# Designing a minibinder against a RusA family endodeoxyribonuclease

The target is a RusA family crossover junction endodeoxyribonuclease from Lactobacillales, or possibly one domain of it. Enzymes of this family cut four-way DNA junctions.

Target sequence: MEIKIVIPGQPIQQERPRSRIVQAKGKAPFVSVYDSKRSKDNKAFIASCAVQVKPDVPLDCDLEVEVIFYRELLKSFSKKKTEQALAGQLRPNTKPDIDNYVKAVFDGINGIIWKDDARVVDLKTSKYYSDKPRTEVIVRTIESQQEKLF

The binder starts as a chain of 76 residues, with two helices joined by a loop.

Starting binder: MTAEERLRRELAAERARERLLRALIRRNIRFTRKYSSPDGWINFKSPEATRAWDRMYRAYYAFQRGVDRVEREAAQ

This is the structural model for those sequences.
Amino acid sequence: MEIKIVIPGQPIQQERPRSRIVQAKGKAPFVSVYDSKRSKDNKAFIASCAVQVKPDVPLDCDLEVEVIFYRELLKSFSKKKTEQALAGQLRPNTKPDIDNYVKAVFDGINGIIWKDDARVVDLKTSKYYSDKPRTEVIVRTIESQQEKLF
Amino acid sequence: MTAEERLRRELAAERARERLLRALIRRNIRFTRKYSSPDGWINFKSPEATRAWDRMYRAYYAFQRGVDRVEREAAQ
């Protein structure tokens, strides 16, 4: 079984949670940790993409996942650099780090396409440039060898 | 500016941001229904699908600019 999700737009990393010191009168201060508004919106948008292709029941089996990030071409690229980028020869090698991109995607998909991130046993991910910035996710079920043993 | 006025401005900004997000989501749903296969694949070889994707991408970018504007105005 194979599910494909396309998320339009420039890929967005998961931002670090924000924090502030909160102190009510007469109480000890504590640190409140919360998601940025941008991370919250991005999660909701990714989730809206995932819902459109979700299975009837979230997948609860071993999974292979491929995530491909396509970043927008830079306006500063020469014609030669643009051609190299579209051919996959020039790759994005600046921040954001690819693991932060993956975390944002998984946060948006979790509980919709699959039951738990722990079911992902194989992950492949890549960054490219494109004139169509987006994120592509491919989810494949794996026939469980553990199920055959029981 | 009073605390009450500040709260009212923050709530208005939050509502504006949510309207922008909902509009973006609705547009993406319409795009996907019309131009993607049931498994979520998009045929970029189709000129019609490519033009529709370009419109979808511009809407996504406009959403980001709109949210930035709303947040800036609320902070003033």
């Amino acid at each position: 079984m194979e599910i494909k999700i396309v998320i339009p737009g420039q890929p967005i990393q998961q931002e670090r949670p924000r924090s502030r010191i909160v102190q009510a009168k007469g109480k000890a201060p504590f640190v409140s940790v919360y998601d940025s508004k941008r991370s919250k919106d991005n999660k909701a948008f990714i989730a809206s993409c995932a819902v459109q292709v979700k299975p009837d029941v979230p997948l609860d089996c071993d999974l292979e996942v491929e995530v491909i990030f396509y970043r927008e071409l830079l306006k500063s690229f020469s014609k030669k650099k643009t051609e190299q980028a579209l051919a996959g020869q020039l790759r994005p090698n600046t921040k954001p780090d690819i693991d932060n991109y993956v975390k944002a995607v998984f946060d948006g998909i979790n509980g919709i396409i699959w039951k738990d991130d722990a079911r992902v046993v194989d992950l492949k991910t890549s960054k490219y440039y494109s004139d169509k910035p987006r994120t592509e996710v491919i989810v494949r079920t794996i026939e469980s060898q553990q199920e055959k043993l029981f | 500016m009073t605390a009450e006025e500040r709260l009212r401005r923050e709530l208005a900004a939050e509502r504006a941001r949510e309207r922008l997000l909902r509009a973006l989501i609705r547009r993406n749903i319409r795009f996907t229904r019309k131009y993607s296969s049931p498994d979520g694949w998009i045929n970029f070889k189709s000129p019609e699908a490519t033009r529709a994707w370009d419109r979808m991408y511009r809407a996504y970018y406009a959403f980001q600019r709109g949210v930035d504007r709303v947040e800036r105005e609320a902070a003033q």

The site on the target combines a helical face (K37, D41, F45, S48, Q52 and V53), strand residues (K4, V6, P8, E72, R134, E136 and I138) and loop residues (G9, K132 and P133). All structures and changes in binding described here come from computation, not experiment. Each round makes substitutions in the template, the best design up to that point.

## Round 1: I29Q, G40W, Y57L and F63N

With I29Q, G40W, Y57L and F63N, the design is expected to be a much weaker binder, and the template stays. In the template, I29 rests on target Q52, F63 on target D41, and Y57 on target G9 and P133 while hydrogen bonding to target E72. Loop residue G40 lies close to target K4, V6 and V53, so tryptophan may not fit there. The variant has no reliable pose, however, and the cause cannot be isolated.

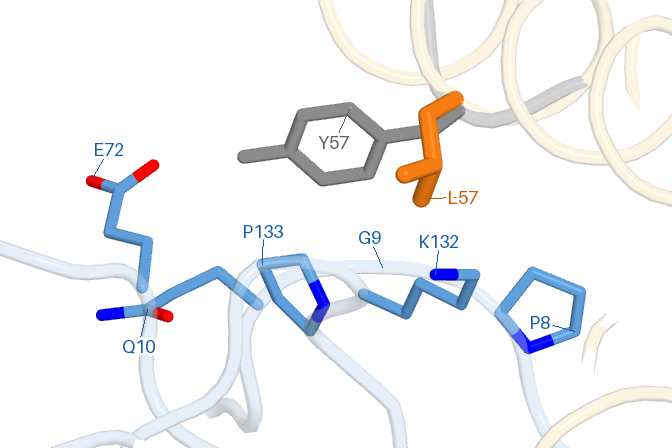
Y57L laid onto the earlier design's pose near target G9, E72 and P133, with the old side chain gray, the new one orange and target residues blue. These views use one predicted model apiece and draw its polar contacts as dashes; only those that persist from model to model count as bonds in the text.

## Round 2: I29F

I29F leaves computed binding about where it was and is not kept. Both side chains lie against target Q52 from the first helix, so the ring finds no new partner. Elsewhere, binder E14 gains a salt bridge to target K40, while binder I42 loses its packing on target V6.

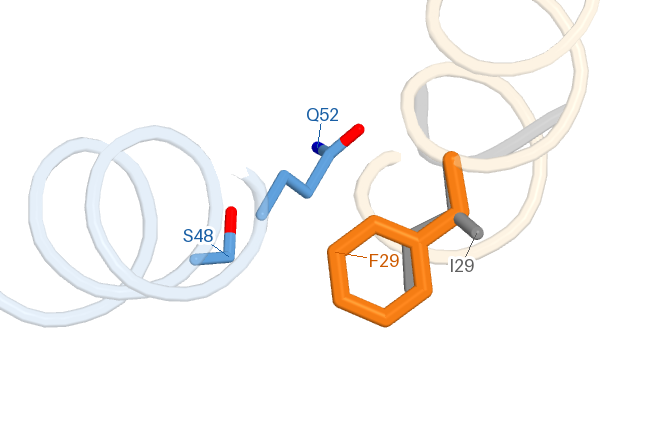
I29F beside target S48 and Q52.

## Round 3: T50S

T50S is computed to be favorable and enters the template. On the second helix, threonine only grazes target K132, whereas serine hydrogen bonds to it. Binder D54 also gains a salt bridge to that lysine, though binder M56 loses its packing on target F45. Removing the methyl group plausibly lets the lysine settle between the hydroxyl and the carboxylate.

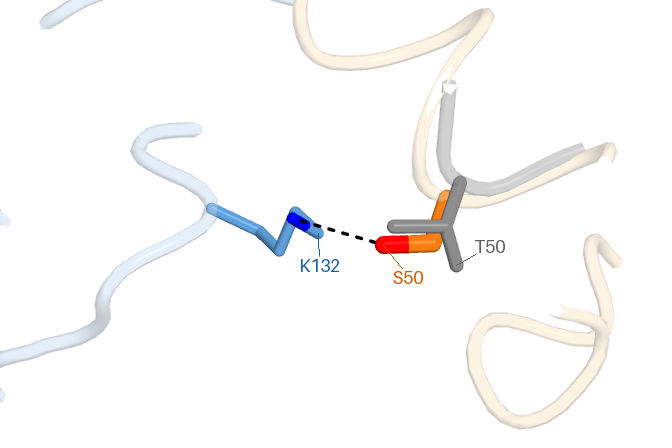
T50S beside target K132.

## Round 4: Y60F

The Y60F variant scores level with the template in predicted binding and is set aside. On the second helix, phenylalanine keeps tyrosine's packing on target G9 and F45 and adds target I12, while binder W41 reaches target E136 and I138. The hydroxyl appears dispensable, and the extra contacts bring no clear gain.

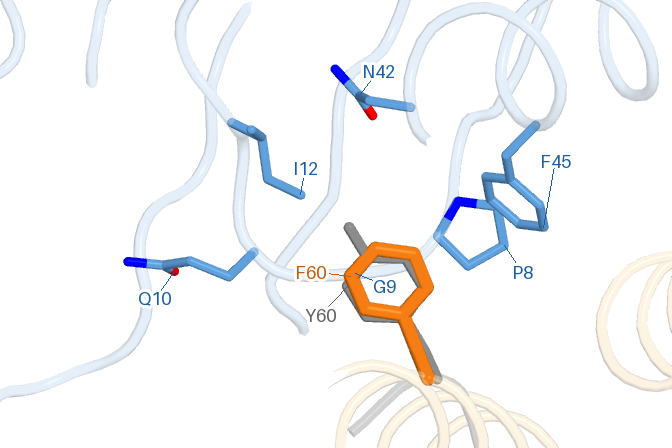
Y60F with target G9, I12 and F45.

## Round 5: N28L, M56L, Y60S and E71L

Computed binding goes down sharply with N28L, M56L, Y60S and E71L, and none is kept. L28 retains asparagine's contacts with target P8 and F45 and adds S48 and C49. L56 still meets target P8, and position 71 still only brushes target K37. S60, however, gives up target F45 and hardly reaches G9, and binder I29 comes off target Q52. Uncovering a hydrophobic patch at position 60 is a plausible cost, though the substitutions are not separated.

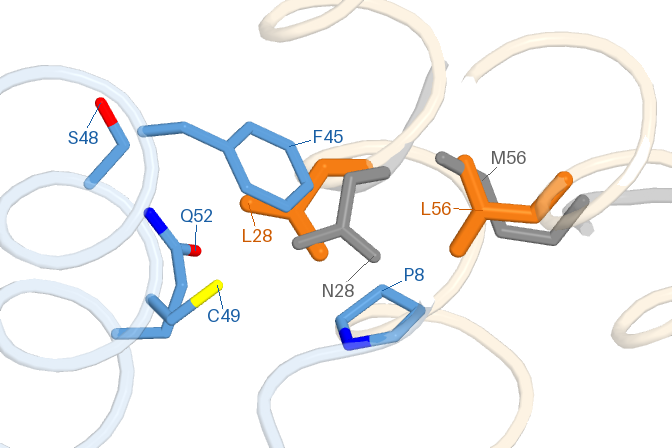
N28L and M56L near target P8, F45, S48 and C49.

## Round 6: W53Y

W53Y is expected to make a much stronger binder and joins the template. Tryptophan at this second-helix position packs against target V6, P8, K132 and R134. Tyrosine lets go of V6, keeps the others and hydrogen bonds to the backbone of target G9 and P133. The likely advantage is a ring that fills the space while placing a hydroxyl against backbone groups that need a polar partner.

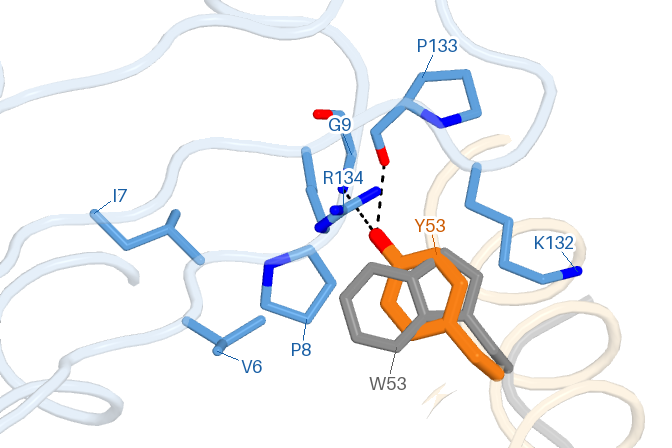
W53Y among target V6, P8, G9, K132, P133 and R134.

## Round 7: F44Y

F44Y is computed to be unfavorable, so the loop keeps F44. Either ring lies against target K132 and R134, and tyrosine adds a hydrogen bond to R134. The contacts alone do not explain the decline. Perhaps the new bond fails to repay the cost of taking water away from the hydroxyl and the arginine.

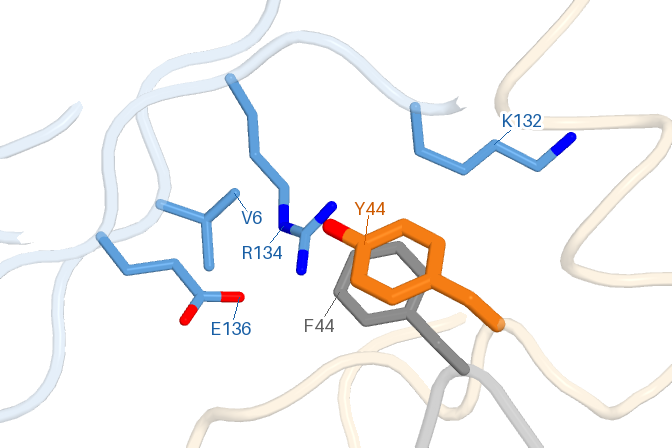
F44Y beside target K132 and R134.

## Round 8: D39Q

Computed binding holds steady with D39Q, which is not adopted. This loop residue hydrogen bonds to target K4 backbone to backbone, a link that either side chain allows. Binder R17 loses its salt bridge to target D41 without evident cost.

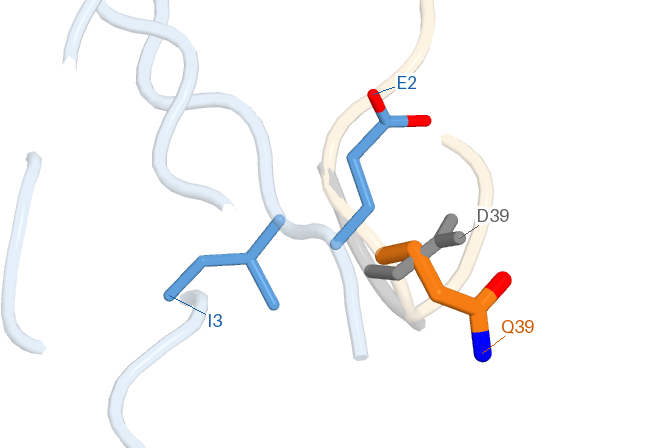
D39Q near target E2 and I3.

## Round 9: L24R, I29T, Y53F and M56A

Together, L24R, I29T, Y53F and M56A score below the template in predicted binding and are dropped. R24 and T29 keep the first helix's contacts with target F45 and Q52. F53 still packs in place but has no hydroxyl to bond to the backbone of target G9 and P133, and A56 no longer reaches target P8.

Binder F31 and W41 gain packing, while binder T32, D39 and Y60 lose contacts. The missing hydroxyl is a reasonable suspect, but its share is unknown.

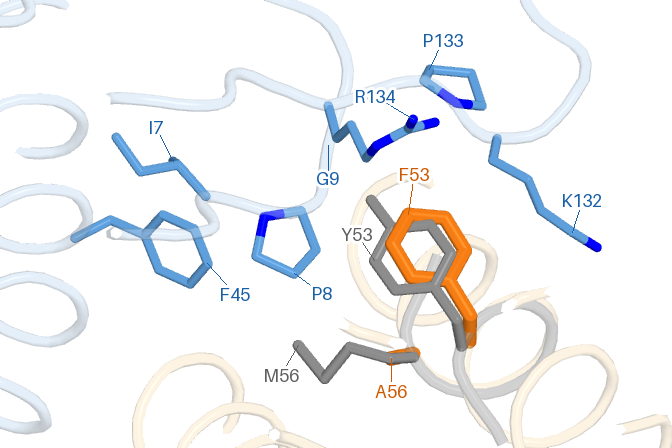
Y53F and M56A near target P8, G9, K132 and P133.

## Round 10: Y57F

Y57F is computed to be neutral, and the template is unchanged. The ring stays on target G9 and P133 and trades its hydrogen bond to target E72 for packing. Binder Y61 also meets E72, while the salt bridge from binder R17 to target D41 disappears. The hydroxyl at position 57 seems replaceable.

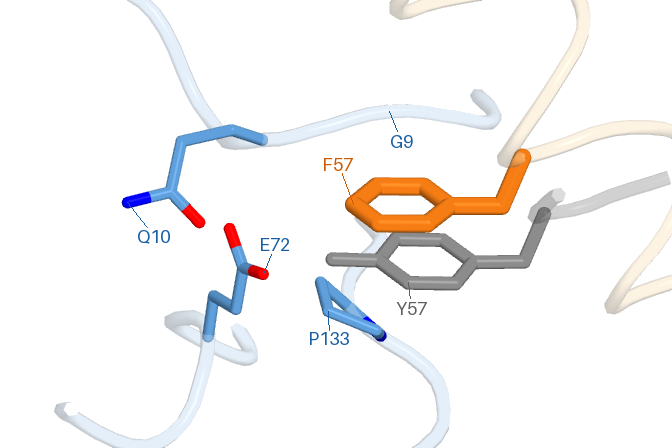
Y57F with target G9, E72 and P133.

## Round 11: L24R, I29L, S50A and Y53N

The variant carrying L24R, I29L, S50A and Y53N is expected to be a far weaker binder and is discarded. R24 stays on target F45 and adds a hydrogen bond to the backbone of target P8, and L29 stays on target Q52. A50 cannot hydrogen bond to target K132. N53 retains only K132, losing the packing on target P8 and R134 and the backbone bonds to G9 and P133.

Binder D39, F44 and Y57 also lose contacts, though I25 and W41 gain some. Dismantling the network around K132 probably outweighs those gains.

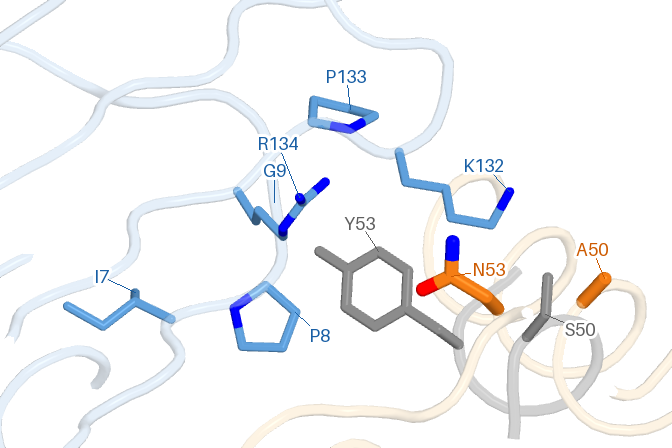
Y53N and S50A near target P8, G9, K132, P133 and R134.

## Round 12: I42V

I42V makes no clear difference to computed binding and is not carried forward. The shorter loop side chain only skims target V6, where isoleucine packs against it, and binder F44 loses contact with target K132. Close packing from position 42 therefore looks nonessential.

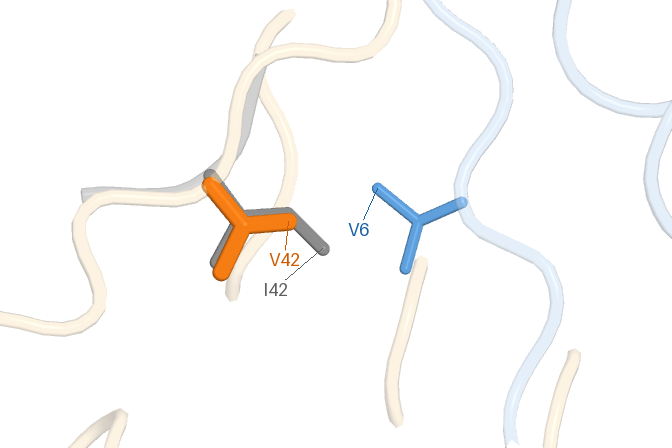
I42V beside target V6.

## Round 13: E14D, I29F, S36R and Y60L

Computed binding goes up with E14D, I29F, S36R and Y60L, and all four enter the template. D14, on the first helix, forms a salt bridge to target K37, where glutamate had no lasting partner. F29 remains on target Q52. In the loop, R36 lightly touches target K4, V6 and V53, which serine did not steadily reach. L60 keeps target F45 and exchanges G9 for P8, a nonpolar pairing that suits leucine.

Binder W41 gains target V6 and E136 as binder I42 leaves V6, and the bond from binder D39 to target K4 is no longer backbone to backbone. I29F alone was neutral earlier, which points toward the other substitutions without singling one out.

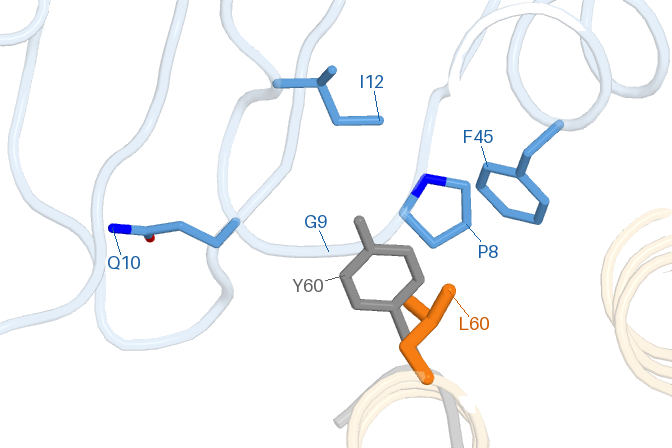
Y60L with target P8, G9 and F45.

## Round 14: M56K

M56K is computed to be strongly unfavorable, and methionine stays. Lysine packs on target P8, which methionine only brushes in this template, while binder F63 loses target D41. Closer contact is evidently not enough. The likely problem is a charge partly buried against proline, with no acidic target partner.

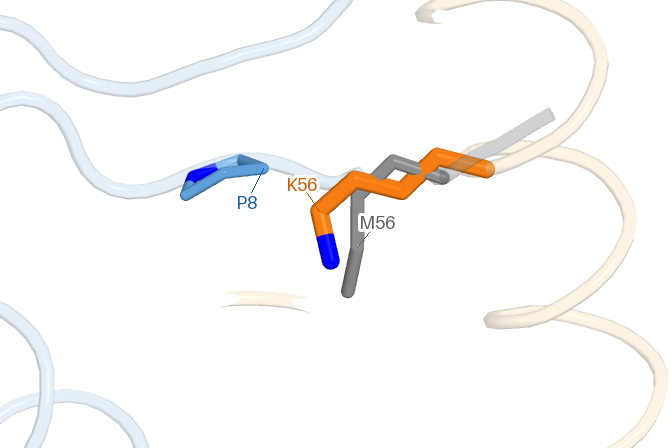
M56K beside target P8.

## Round 15: E71L

In predicted binding, E71L scores about the same as the template and is not retained. Near the end of the second helix, glutamate only just reaches target K37, while leucine packs against it. This peripheral position seems tolerant, which suggests that E71L was not the main problem in round 5.

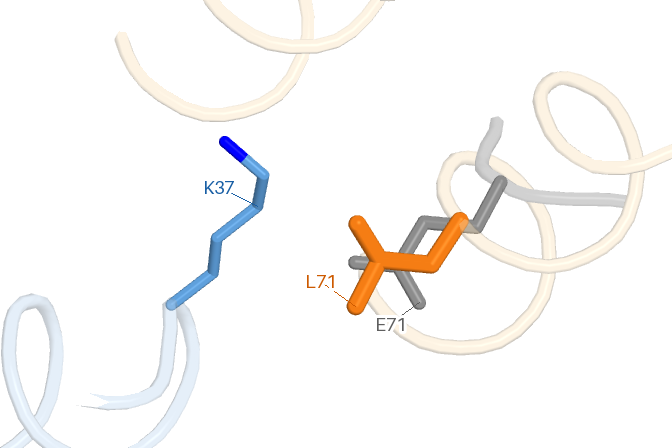
E71L beside target K37.

## Round 16: R36A

With R36A, computed binding goes down, so the template keeps arginine. Alanine loses the light contacts with target K4, V6 and V53. Binder D39 returns to its backbone pairing with K4, binder I42 regains V6, and binder F63 leaves target D41. R36 may matter by shaping the loop as well as by touching the target, and it plausibly contributed to the gain in round 13.

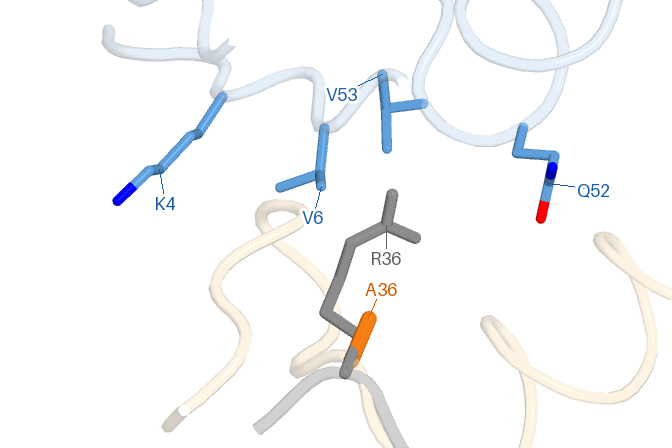
R36A near target K4, V6 and V53.

## Round 17: Y57F

On the updated template, Y57F leaves computed binding essentially unchanged, and tyrosine stays. Phenylalanine again packs on target G9, E72 and P133. Binder Y61 now packs against E72 and hydrogen bonds to it, possibly compensating for the bond that Y57 provided.

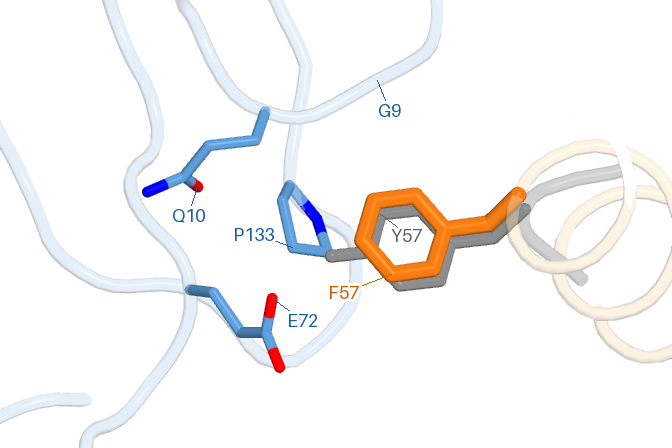
Y57F near target G9, Q10, E72 and P133.

## Round 18: L24V, R36F, G40W and Y53Q

L24V, R36F, G40W and Y53Q give a design expected to be a much weaker binder, and none is adopted. No dependable pose emerges, so only the old contacts offer guidance. The substitutions shorten the side chain on target F45, put rings into the loop beside target K4 and V6, and remove the tyrosine bonded to target G9 and P133. G40W appears in both variants that lack a pose, which is suggestive, but it is never tested alone.

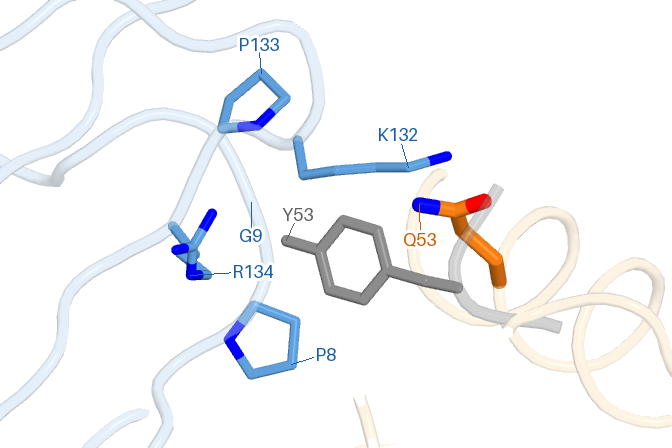
Y53Q laid onto the earlier design's pose near target P8, G9, K132 and P133.

## Round 19: F63Y

F63Y is computed to be neither favorable nor unfavorable, and F63 remains. On the second helix, phenylalanine packs against target D41, whereas tyrosine makes only glancing contact. Binder E71 gains a salt bridge to target R38, with no evident net benefit.

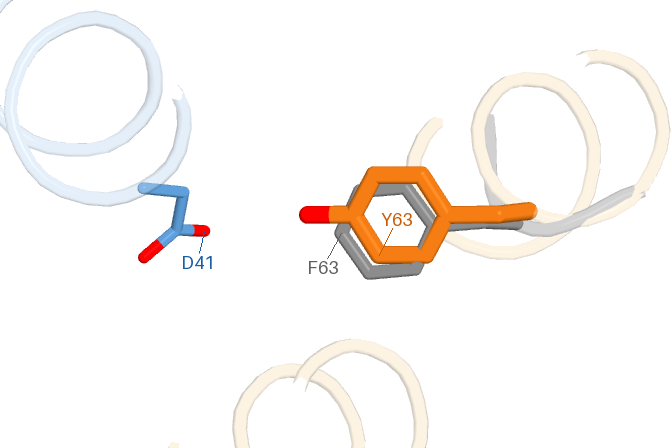
F63Y beside target D41.

## The final design

The best design is the template from round 13, carrying E14D, I29F, S36R, T50S, W53Y and Y60L. It is expected to be a much stronger binder than the start, and its interface is predicted with confidence.

Final binder: MTAEERLRRELAADRARERLLRALIRRNFRFTRKYRSPDGWINFKSPEASRAYDRMYRALYAFQRGVDRVEREAAQ

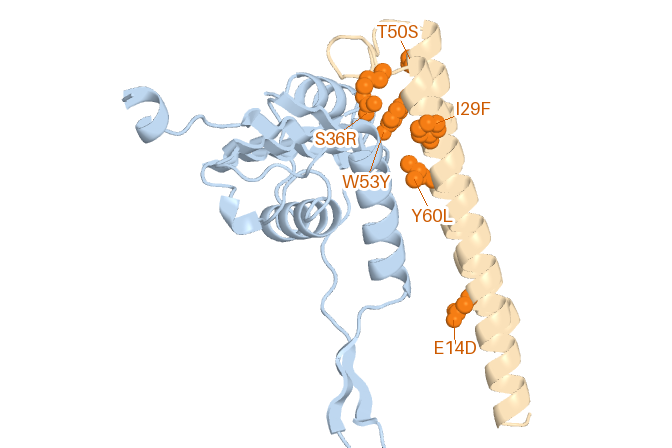
The whole final complex, with the target pale blue, the binder pale orange and side chains that differ from the start as orange spheres.

## What this target wants from a binder

The predictions most clearly favor tyrosine at binder position 53, with its ring on target P8 and K132 and its hydroxyl at the backbone of G9 and P133. They also favor polar partners for target K132, supplied by binder S50 and D54, with binder F44 packed alongside.

Around target P8 and F45, the favored surface is largely nonpolar, with L24, M56 and a leucine or aromatic ring at binder position 60, alongside N28. Either tyrosine or phenylalanine serves at position 57. In the loop, R36 is preferred to alanine, and W41 covers target K4, V6, E136 and I138. Binder D14 offers an acid to target K37, though its benefit is not isolated. Binder positions 29, 39, 42, 63 and 71 tolerate the single substitutions tried.

The predictions argue against lysine at binder position 56 and tyrosine at 44. From combined substitutions only, they also caution against tryptophan at 40, serine at 60, and phenylalanine, asparagine or glutamine at 53. Added contacts alone are a poor guide, and the favored designs match each side chain's chemistry to the patch it covers.